Client: A phenylalanine on a helix of my target, the flagellar assembly protein FliW from Sporomusaceae, sits against leucine and arginine side chains of my 66-residue minibinder.

The target is: MKIQSTRFGELNVSEDDVIYFSKGLPGFAEEQRFALLPQGEESPFFFLQSTQDPNLTFLLVDPFSFFKEYHFEIDDKLVVQLGLSSEQPPMALCIVNVPQGKTQDMTANLSAPIIINRFARLGRQVVLTDTSYSLRQRLYLSKEEGGQ

The starting binder is: ERVRRLEFKVFGDPSAELEVIEREDGTVRVRLRAVREGLTEEEEERIREELLRRLRRILREYYGID

A model of the two together, with the target as the first chain:
Amino acid sequence: MKIQSTRFGELNVSEDDVIYFSKGLPGFAEEQRFALLPQGEESPFFFLQSTQDPNLTFLLVDPFSFFKEYHFEIDDKLVVQLGLSSEQPPMALCIVNVPQGKTQDMTANLSAPIIINRFARLGRQVVLTDTSYSLRQRLYLSKEEGGQ
Amino acid sequence: ERVRRLEFKVFGDPSAELEVIEREDGTVRVRLRAVREGLTEEEEERIREELLRRLRRILREYYGID
Repeated sequence: MKIQSTRFGELNVSEDDVIYFSKGLPGFAEEQRFALLPQGEESPFFFLQSTQDPNLTFLLVDPFSFFKEYHFEIDDKLVVQLGLSSEQPPMALCIVNVPQGKTQDMTANLSAPIIINRFARLGRQVVLTDTSYSLRQRLYLSKEEGGQ
Repeated sequence: ERVRRLEFKVFGDPSAELEVIEREDGTVRVRLRAVREGLTEEEEERIREELLRRLRRILREYYGID
């Protein structure tokens, strides 16, 4: 299928890469269909592009690549709702934000990962209530890298 | 209980392990955790720096952000 994006222009997306989010995504409850776009082979970076709103794009990161102690359990109801199983395991990805366009301040939302069943093409953003993970976890941990 | 472990890979190296636990009553639990066993602090820092470099390239290319 062909979709429009202000970030990428016209995209030719396989229907197998369109994920259904019955509850939408943060601030966009009515946007339910997103194309999952990997940024390279075995890359920890992905985009979620709305199939209907060209201006709506989320940048996602694999949180486990950045944070060696990140862990959580998926609630039993969500396991059923997303159809997760040994044969259909989840992906977990976190939204990246760059406040005011300043890369030294970029963060990942570790408290509300996006859980995706690629086999059933279902997704849900999940708030982790039993953890103390940050909504705005800085990606620069040891020091800020100003500019280049 | 039956436990199946799966690995998610980044740049050819495992980044996460998934435990899929199938109970006798047919219910399923899923746990996710990062896996970076055997890495020194120096190796972890190199991986982080590479990740940040690539992320900054993405931001520059698609968002015009330096």

Consultant: That is target Phe66, which meets your binder's helix. The binder's third strand also pairs with the backbone of target Tyr70, Phe72 and Ile74. Every structure and binding effect here is computed rather than measured.

Client: On the binder's helix, Leu51 rests against target Ser65 and Phe66. Can I order p.Leu51Ala without worrying about losing binding?

Consultant: No, predicted binding drops sharply. Alanine still touches Phe66 but misses Ser65, and its methyl group probably leaves a gap that leucine fills. The starting design remains the running best.

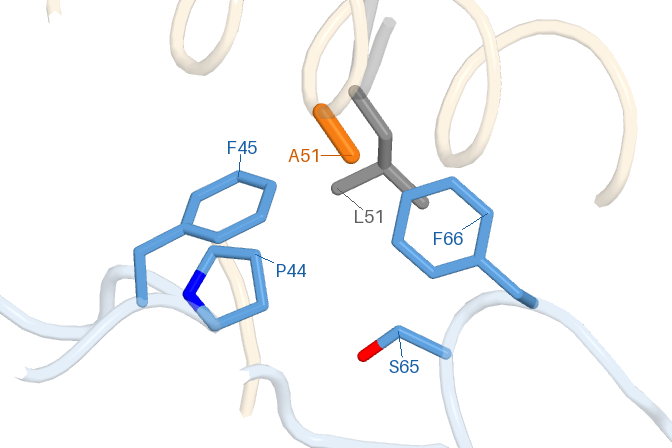
Binder p.Leu51Ala, with the old side chain gray, the new one orange, and target Pro44, Phe45, Ser65 and Phe66 blue. The close-ups each come from a single predicted structure, whose polar contacts are dashed; the discussion ignores those that don't recur across predictions.

Client: Binder Phe11, on the first strand, touches target Pro44 and pairs with the backbone of Glu42. Third-strand Val30 contacts target Ile74, Val79 and Pro90, and terminal Asp66 hydrogen-bonds through its backbone to target Thr103. Is the variant with p.Phe11Tyr, p.Val30Met and p.Asp66Asn going to bind worse?

Consultant: No, it is predicted to bind better, and becomes the running best. Tyr11 keeps only Pro44, and Asn66 grazes Thr103. Met30 retains the backbone bond to Ile74, trading side-chain contact there for target Leu84 and Ser85. Its flexible length may suit this largely nonpolar patch, but no substitution can be credited individually.

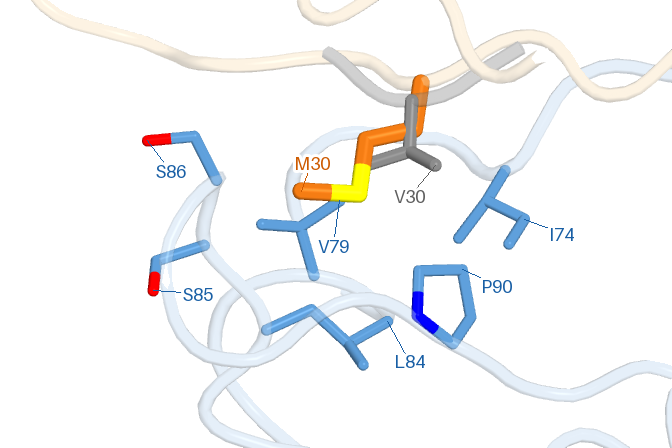
Binder p.Val30Met beside target Ile74, Val79, Leu84, Ser85 and Pro90.

Client: Leu55, on the binder's helix, lies against target Phe45, Leu59 and Met106. Should I consider p.Leu55Ser a downgrade from the running best?

Consultant: Yes, a predicted downgrade. Serine keeps Phe45 and hydrogen-bonds to target Ser43, but loses the other partners. That bond apparently cannot repay the lost hydrophobic packing.

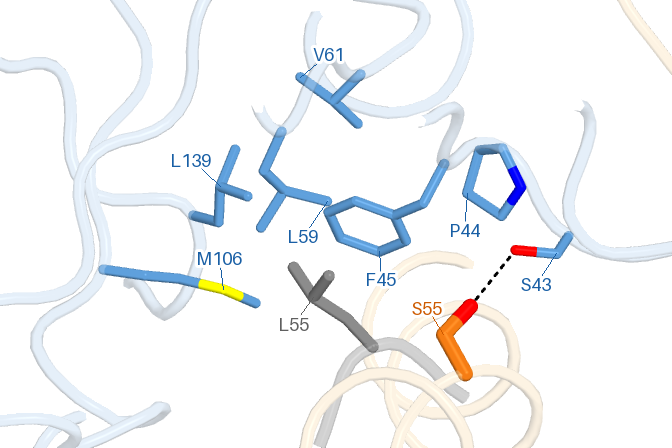
Binder p.Leu55Ser with target Ser43, Phe45, Leu59 and Met106.

Client: Binder Glu61, also helical, has no lasting target contact. Is the p.Glu61Arg variant worse at binding than the running best?

Consultant: No, they are comparable in the predictions. Arginine finds no partner either, which probably explains why reversing the charge matters little. The running best stays.

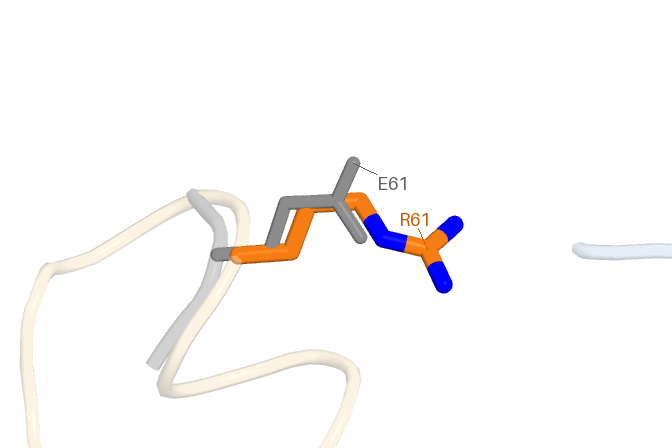
Binder p.Glu61Arg, with no target residue near enough to draw.

Client: Glu44 on the binder's helix forms a salt bridge with target Lys68. Can I order p.Glu44Arg without losing binding?

Consultant: Yes, predicted binding holds steady, though the substitution is not kept. Arginine only brushes Lys68, while binder Glu41 picks up a bridge to it. The original bridge looks dispensable.

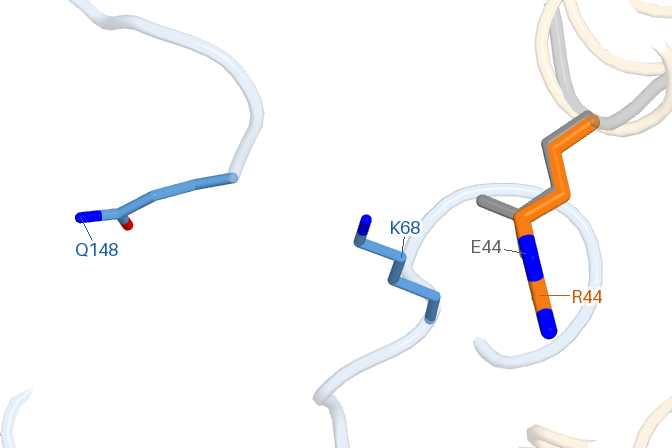
Binder p.Glu44Arg near target Lys68 and Gln148.

Client: Binder Leu52, in the helix, nestles against target Phe66, Leu139 and Tyr140. Is the p.Leu52Phe variant going to bind worse?

Consultant: Yes, it is modelled as worse. The ring keeps Tyr140 and reaches target Met106, but gives up Phe66 and Leu139. Shape seems to matter here as well as hydrophobicity.

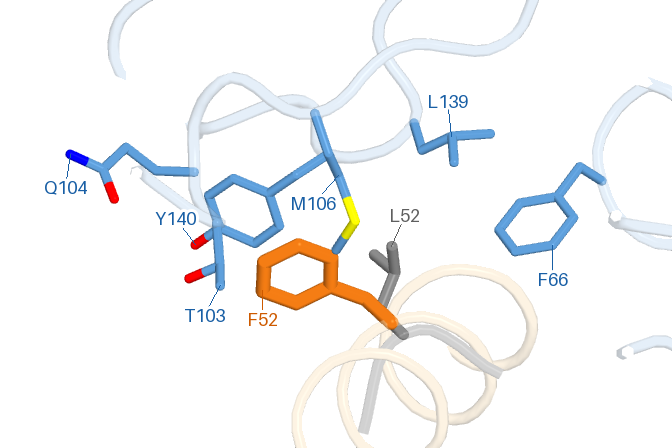
Binder p.Leu52Phe among target Phe66, Met106, Leu139 and Tyr140.

Client: In the running best, the binder's helical Glu41 has no steady partner on the target. Would p.Glu41Arg count as a downgrade?

Consultant: No, the prediction is essentially a lateral move. Arginine also makes no lasting contact, suggesting a peripheral position. Glu41 stays.

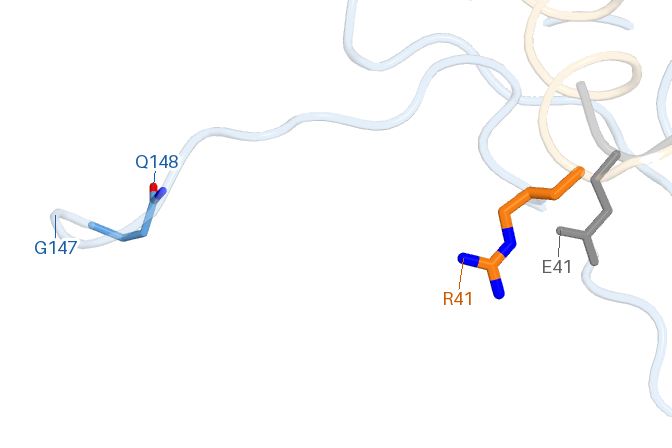
Binder p.Glu41Arg near target Gly147 and Gln148.

Client: On the binder's strands, Tyr11 touches target Pro44 and Arg33 touches target His71, while helical Leu55 meets target Phe45, Leu59 and Met106. Is the variant with p.Tyr11His, p.Arg33Ile and p.Leu55Phe worse than the running best?

Consultant: Yes, far worse in predicted binding. No reliable placement on the target emerges, so there are no new contacts to interpret. Crowding by Phe55 is conceivable, but any of the substitutions could be responsible.

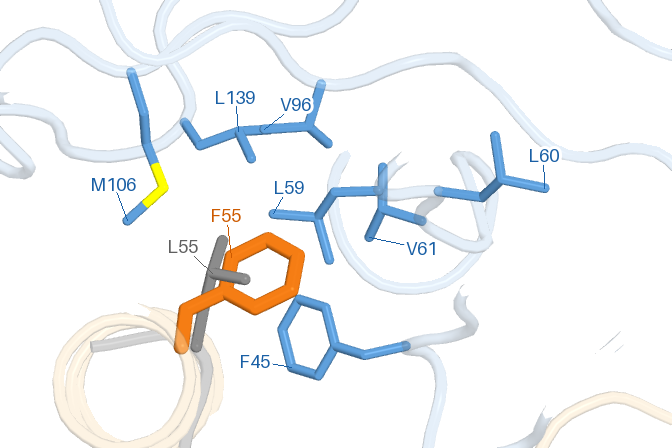
Binder p.Leu55Phe with target Phe45, Leu59, Val61 and Met106.

Client: Binder Arg31, on the third strand, forms a salt bridge with target Glu73. In the helix, Leu51 now contacts target Pro44, Phe45, Ser65 and Phe66, and Arg56 hydrogen-bonds to target Tyr140. Can I safely order p.Arg31Ile, p.Leu51Ala and p.Arg56Ala together?

Consultant: No, binding is expected to fall steeply. Ile31 touches Glu73 without a bridge, Ala51 keeps only Phe66, and Ala56 loses contact. Since p.Leu51Ala is so damaging alone, it probably contributes, while the cost of removing the arginines remains unresolved.

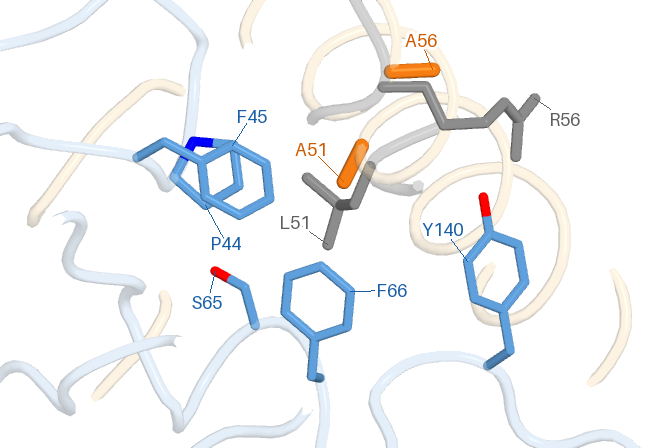
Binder p.Leu51Ala and p.Arg56Ala with target Pro44, Phe45, Ser65, Phe66 and Tyr140.

Client: Arg29, on the binder's third strand, lies along target Glu73 and Asp75, forming a salt bridge with the former. Is p.Arg29Phe going to bind worse?

Consultant: Yes, much worse, by prediction. Phenylalanine holds no steady contact, and the binder shifts, losing contacts with target Val79, Ser86 and Pro89. A positive charge against this acidic stretch probably helps position the sheet.

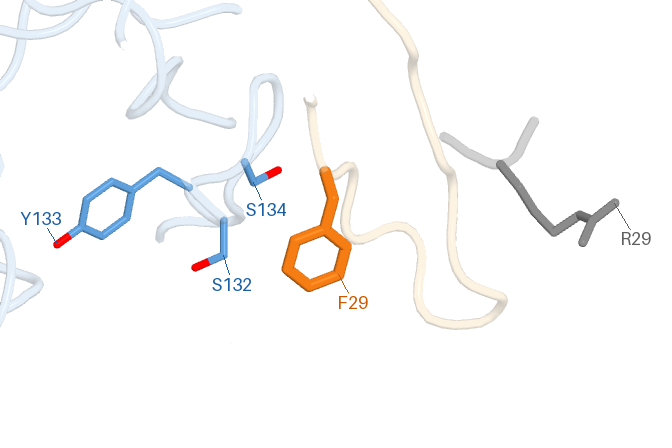
Binder p.Arg29Phe, with the old binder laid onto the new pose, near target Ser132, Tyr133 and Ser134.

Client: Returning to binder Glu44 and its bridge to target Lys68, I would like to know whether p.Glu44Leu is a downgrade.

Consultant: No, it is computed as a sideways step and is not carried forward. Leucine leans on Lys68 without any charge pairing, again suggesting that this bridge adds little.

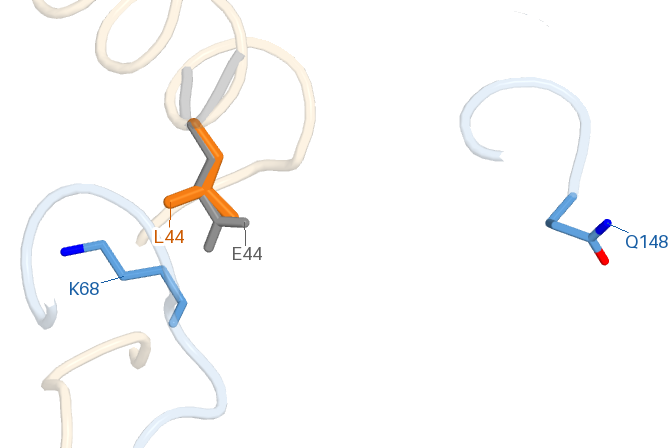
Binder p.Glu44Leu beside target Lys68 and Gln148.

Client: On the binder's third strand, Val28 touches target Val79, and Met30 covers target Val79, Leu84, Ser85 and Pro90. Its helical Ile47 has no steady contact. Is combining p.Val28Ala, p.Met30Arg and p.Ile47Leu worse than the running best?

Consultant: Yes, predicted binding is worse. Ala28 merely grazes target Asp76, as Leu47 does target Ser65. Arg30 keeps its backbone bond and Val79 and gains a salt bridge to Asp76, but leaves the rest of the patch. Lost nonpolar packing may outweigh that bridge, although the substitutions cannot be separated.

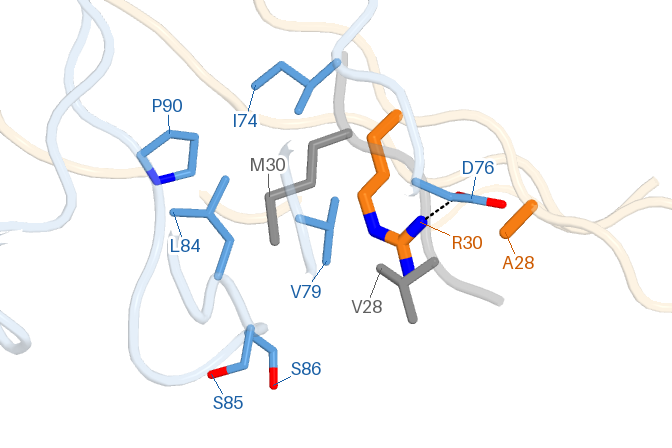
Binder p.Met30Arg and p.Val28Ala with target Asp76, Val79, Leu84 and Pro90.

Client: Ala16, on the binder's second strand, touches target Phe64. Can I order p.Ala16Ser without worrying?

Consultant: Yes, binding is expected to improve, and this becomes the running best. Serine still touches Phe64. Elsewhere, binder Tyr11 gains contact with target Glu42 and a hydrogen bond to target Ser43, while binder Leu32 and Leu51 shed some packing. The serine's own contacts do not explain the gain.

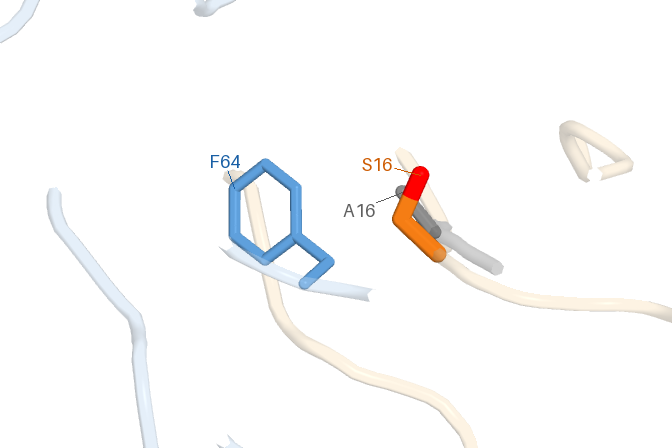
Binder p.Ala16Ser against target Phe64.

Client: Binder Arg4, on the first strand, hydrogen-bonds to target Ser86 and forms a salt bridge with target Glu87. Is p.Arg4Glu going to bind worse?

Consultant: Yes, the prediction is worse. Glutamate scarcely reaches Ser86 and loses the bridge, and its negative charge probably sits poorly beside Glu87.

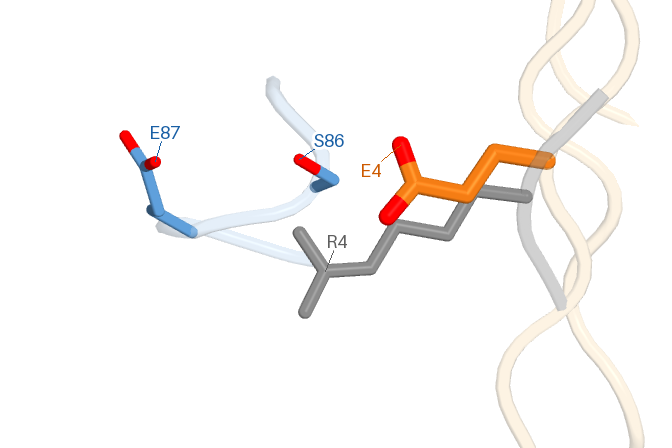
Binder p.Arg4Glu beside target Ser86 and Glu87.

Client: On the binder's third strand, Leu32 touches target Phe64 and Phe72, and Ala34 touches target Phe64 and Lys68, both also making backbone bonds. Helical Leu51 meets target Ser65 and Phe66. Should p.Leu32Tyr, p.Ala34Phe and p.Leu51Phe together be considered a downgrade?

Consultant: Yes, a severe predicted downgrade, with no trustworthy bound arrangement. The added rings may overfill the space around target Phe64 and Phe66, but no single substitution can be blamed.

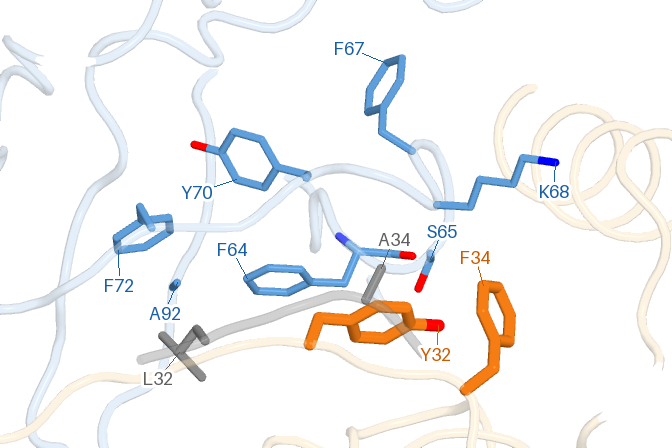
Binder p.Leu32Tyr and p.Ala34Phe, laid onto the earlier design's pose, with target Phe64, Lys68, Tyr70 and Phe72.

Client: Along the binder's helix, Leu55 contacts target Phe45 and Met106, Leu59 contacts target Val98, and Tyr62 contacts target Phe8 and Phe47. Is the variant with p.Leu55Trp, p.Leu59Phe and p.Tyr62Asp worse at binding?

Consultant: Yes, it is modelled as far worse. The binder shifts, with Trp55 against target Gln39, Ser43, Pro44 and Phe45, Phe59 against target Phe45, Leu59 and Thr103, and Asp62 unengaged. Extra bulk and lost aromatic packing plausibly combine to unseat the helix.

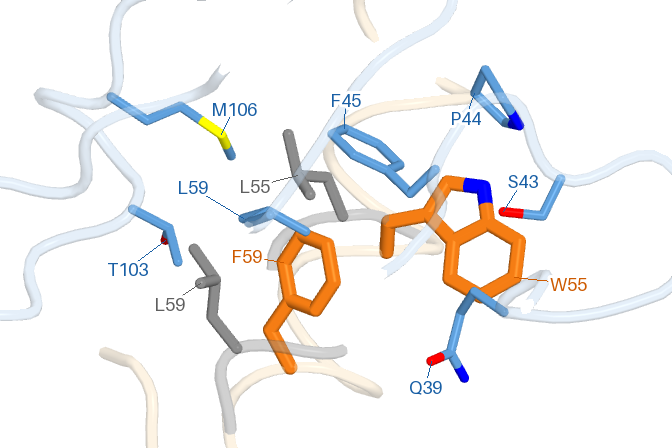
Binder p.Leu55Trp and p.Leu59Phe with target Gln39, Phe45, Leu59 and Thr103.

Client: Binder Val10, on the first strand, touches target Pro44. Its Leu51 meets target Ser65 and Phe66, and Leu52 meets target Phe66, Leu139 and Tyr140. Can I order p.Val10Ala, p.Leu51Ile and p.Leu52Met without losing binding?

Consultant: No, a large loss is predicted. Ala10 only skims Ser65, Ile51 trades Ser65 for target Pro44 and Phe45, and Met52 trades Leu139 for target Met106. Hydrogen bonds to target Glu42 and Ser43 also disappear. Together, even these conservative substitutions seem to disturb the fit.

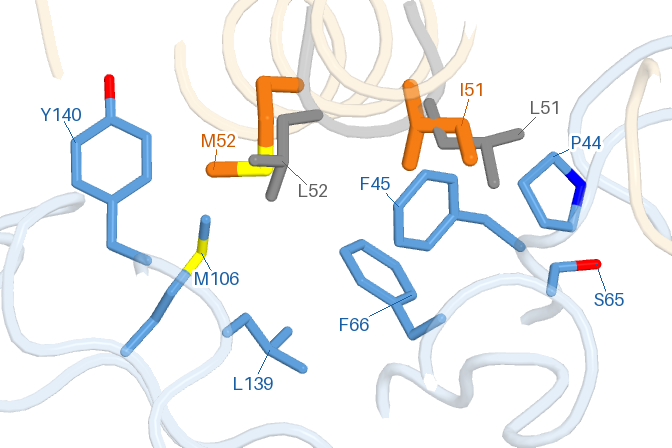
Binder p.Leu52Met and p.Leu51Ile among target Pro44, Phe45, Phe66, Met106 and Tyr140.

Client: Pro14, on the binder's second strand, makes no sustained target contact. Is p.Pro14Leu going to bind worse?

Consultant: No, predicted binding is better, making this the running best. Leucine reaches target Ser65. Binder Lys9 gains a salt bridge to target Glu42 as Tyr11 lets go of it, and binder Val10 moves from target Pro44 to Asp62 and Phe64. Replacing proline restores a backbone NH and may help the strand settle.

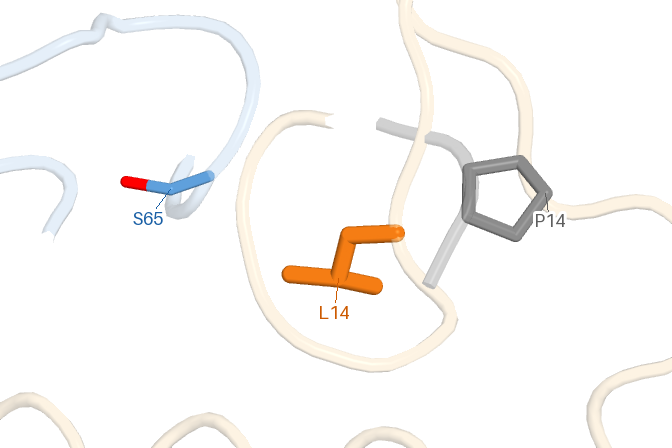
Binder p.Pro14Leu beside target Ser65.

Client: Which design is best overall?

Consultant: The one carrying p.Phe11Tyr, p.Pro14Leu, p.Ala16Ser, p.Val30Met and p.Asp66Asn. It is predicted to bind far better than the start, with a confidently modelled interface.

Its sequence is: ERVRRLEFKVYGDLSSELEVIEREDGTVRMRLRAVREGLTEEEEERIREELLRRLRRILREYYGIN

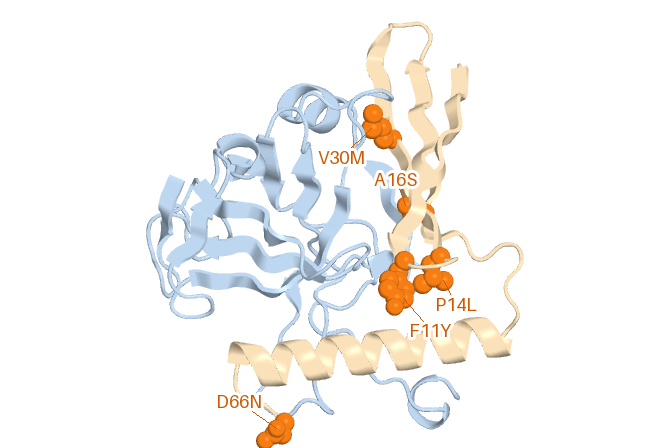
The final complex, with the target pale blue, the binder pale orange, and side chains that differ from the start as orange spheres.

Client: What does this target want from a binder?

Consultant: The predictions favor a closely fitted hydrophobic helix face: binder Leu51 and Leu52 around target Phe66, Leu55 against target Phe45 and Met106, and probably an aromatic Tyr62 near target Phe8 and Phe47. They also favor a strand paired with target Tyr70, Phe72 and Ile74. Binder Met30, Leu32 and a small Ala34 appear to suit it, though that evidence comes from combined substitutions.

Binder Arg29 and Arg4 supply the preferred positive charges opposite target Glu73 and Glu87, and the second strand does better with Leu14 and Ser16. Binder positions 41, 44 and 61 tolerate charge reversal. The predictions argue against shrinking the central leucines, crowding the core with aromatic rings, or giving up the positive charge at binder positions 4 and 29.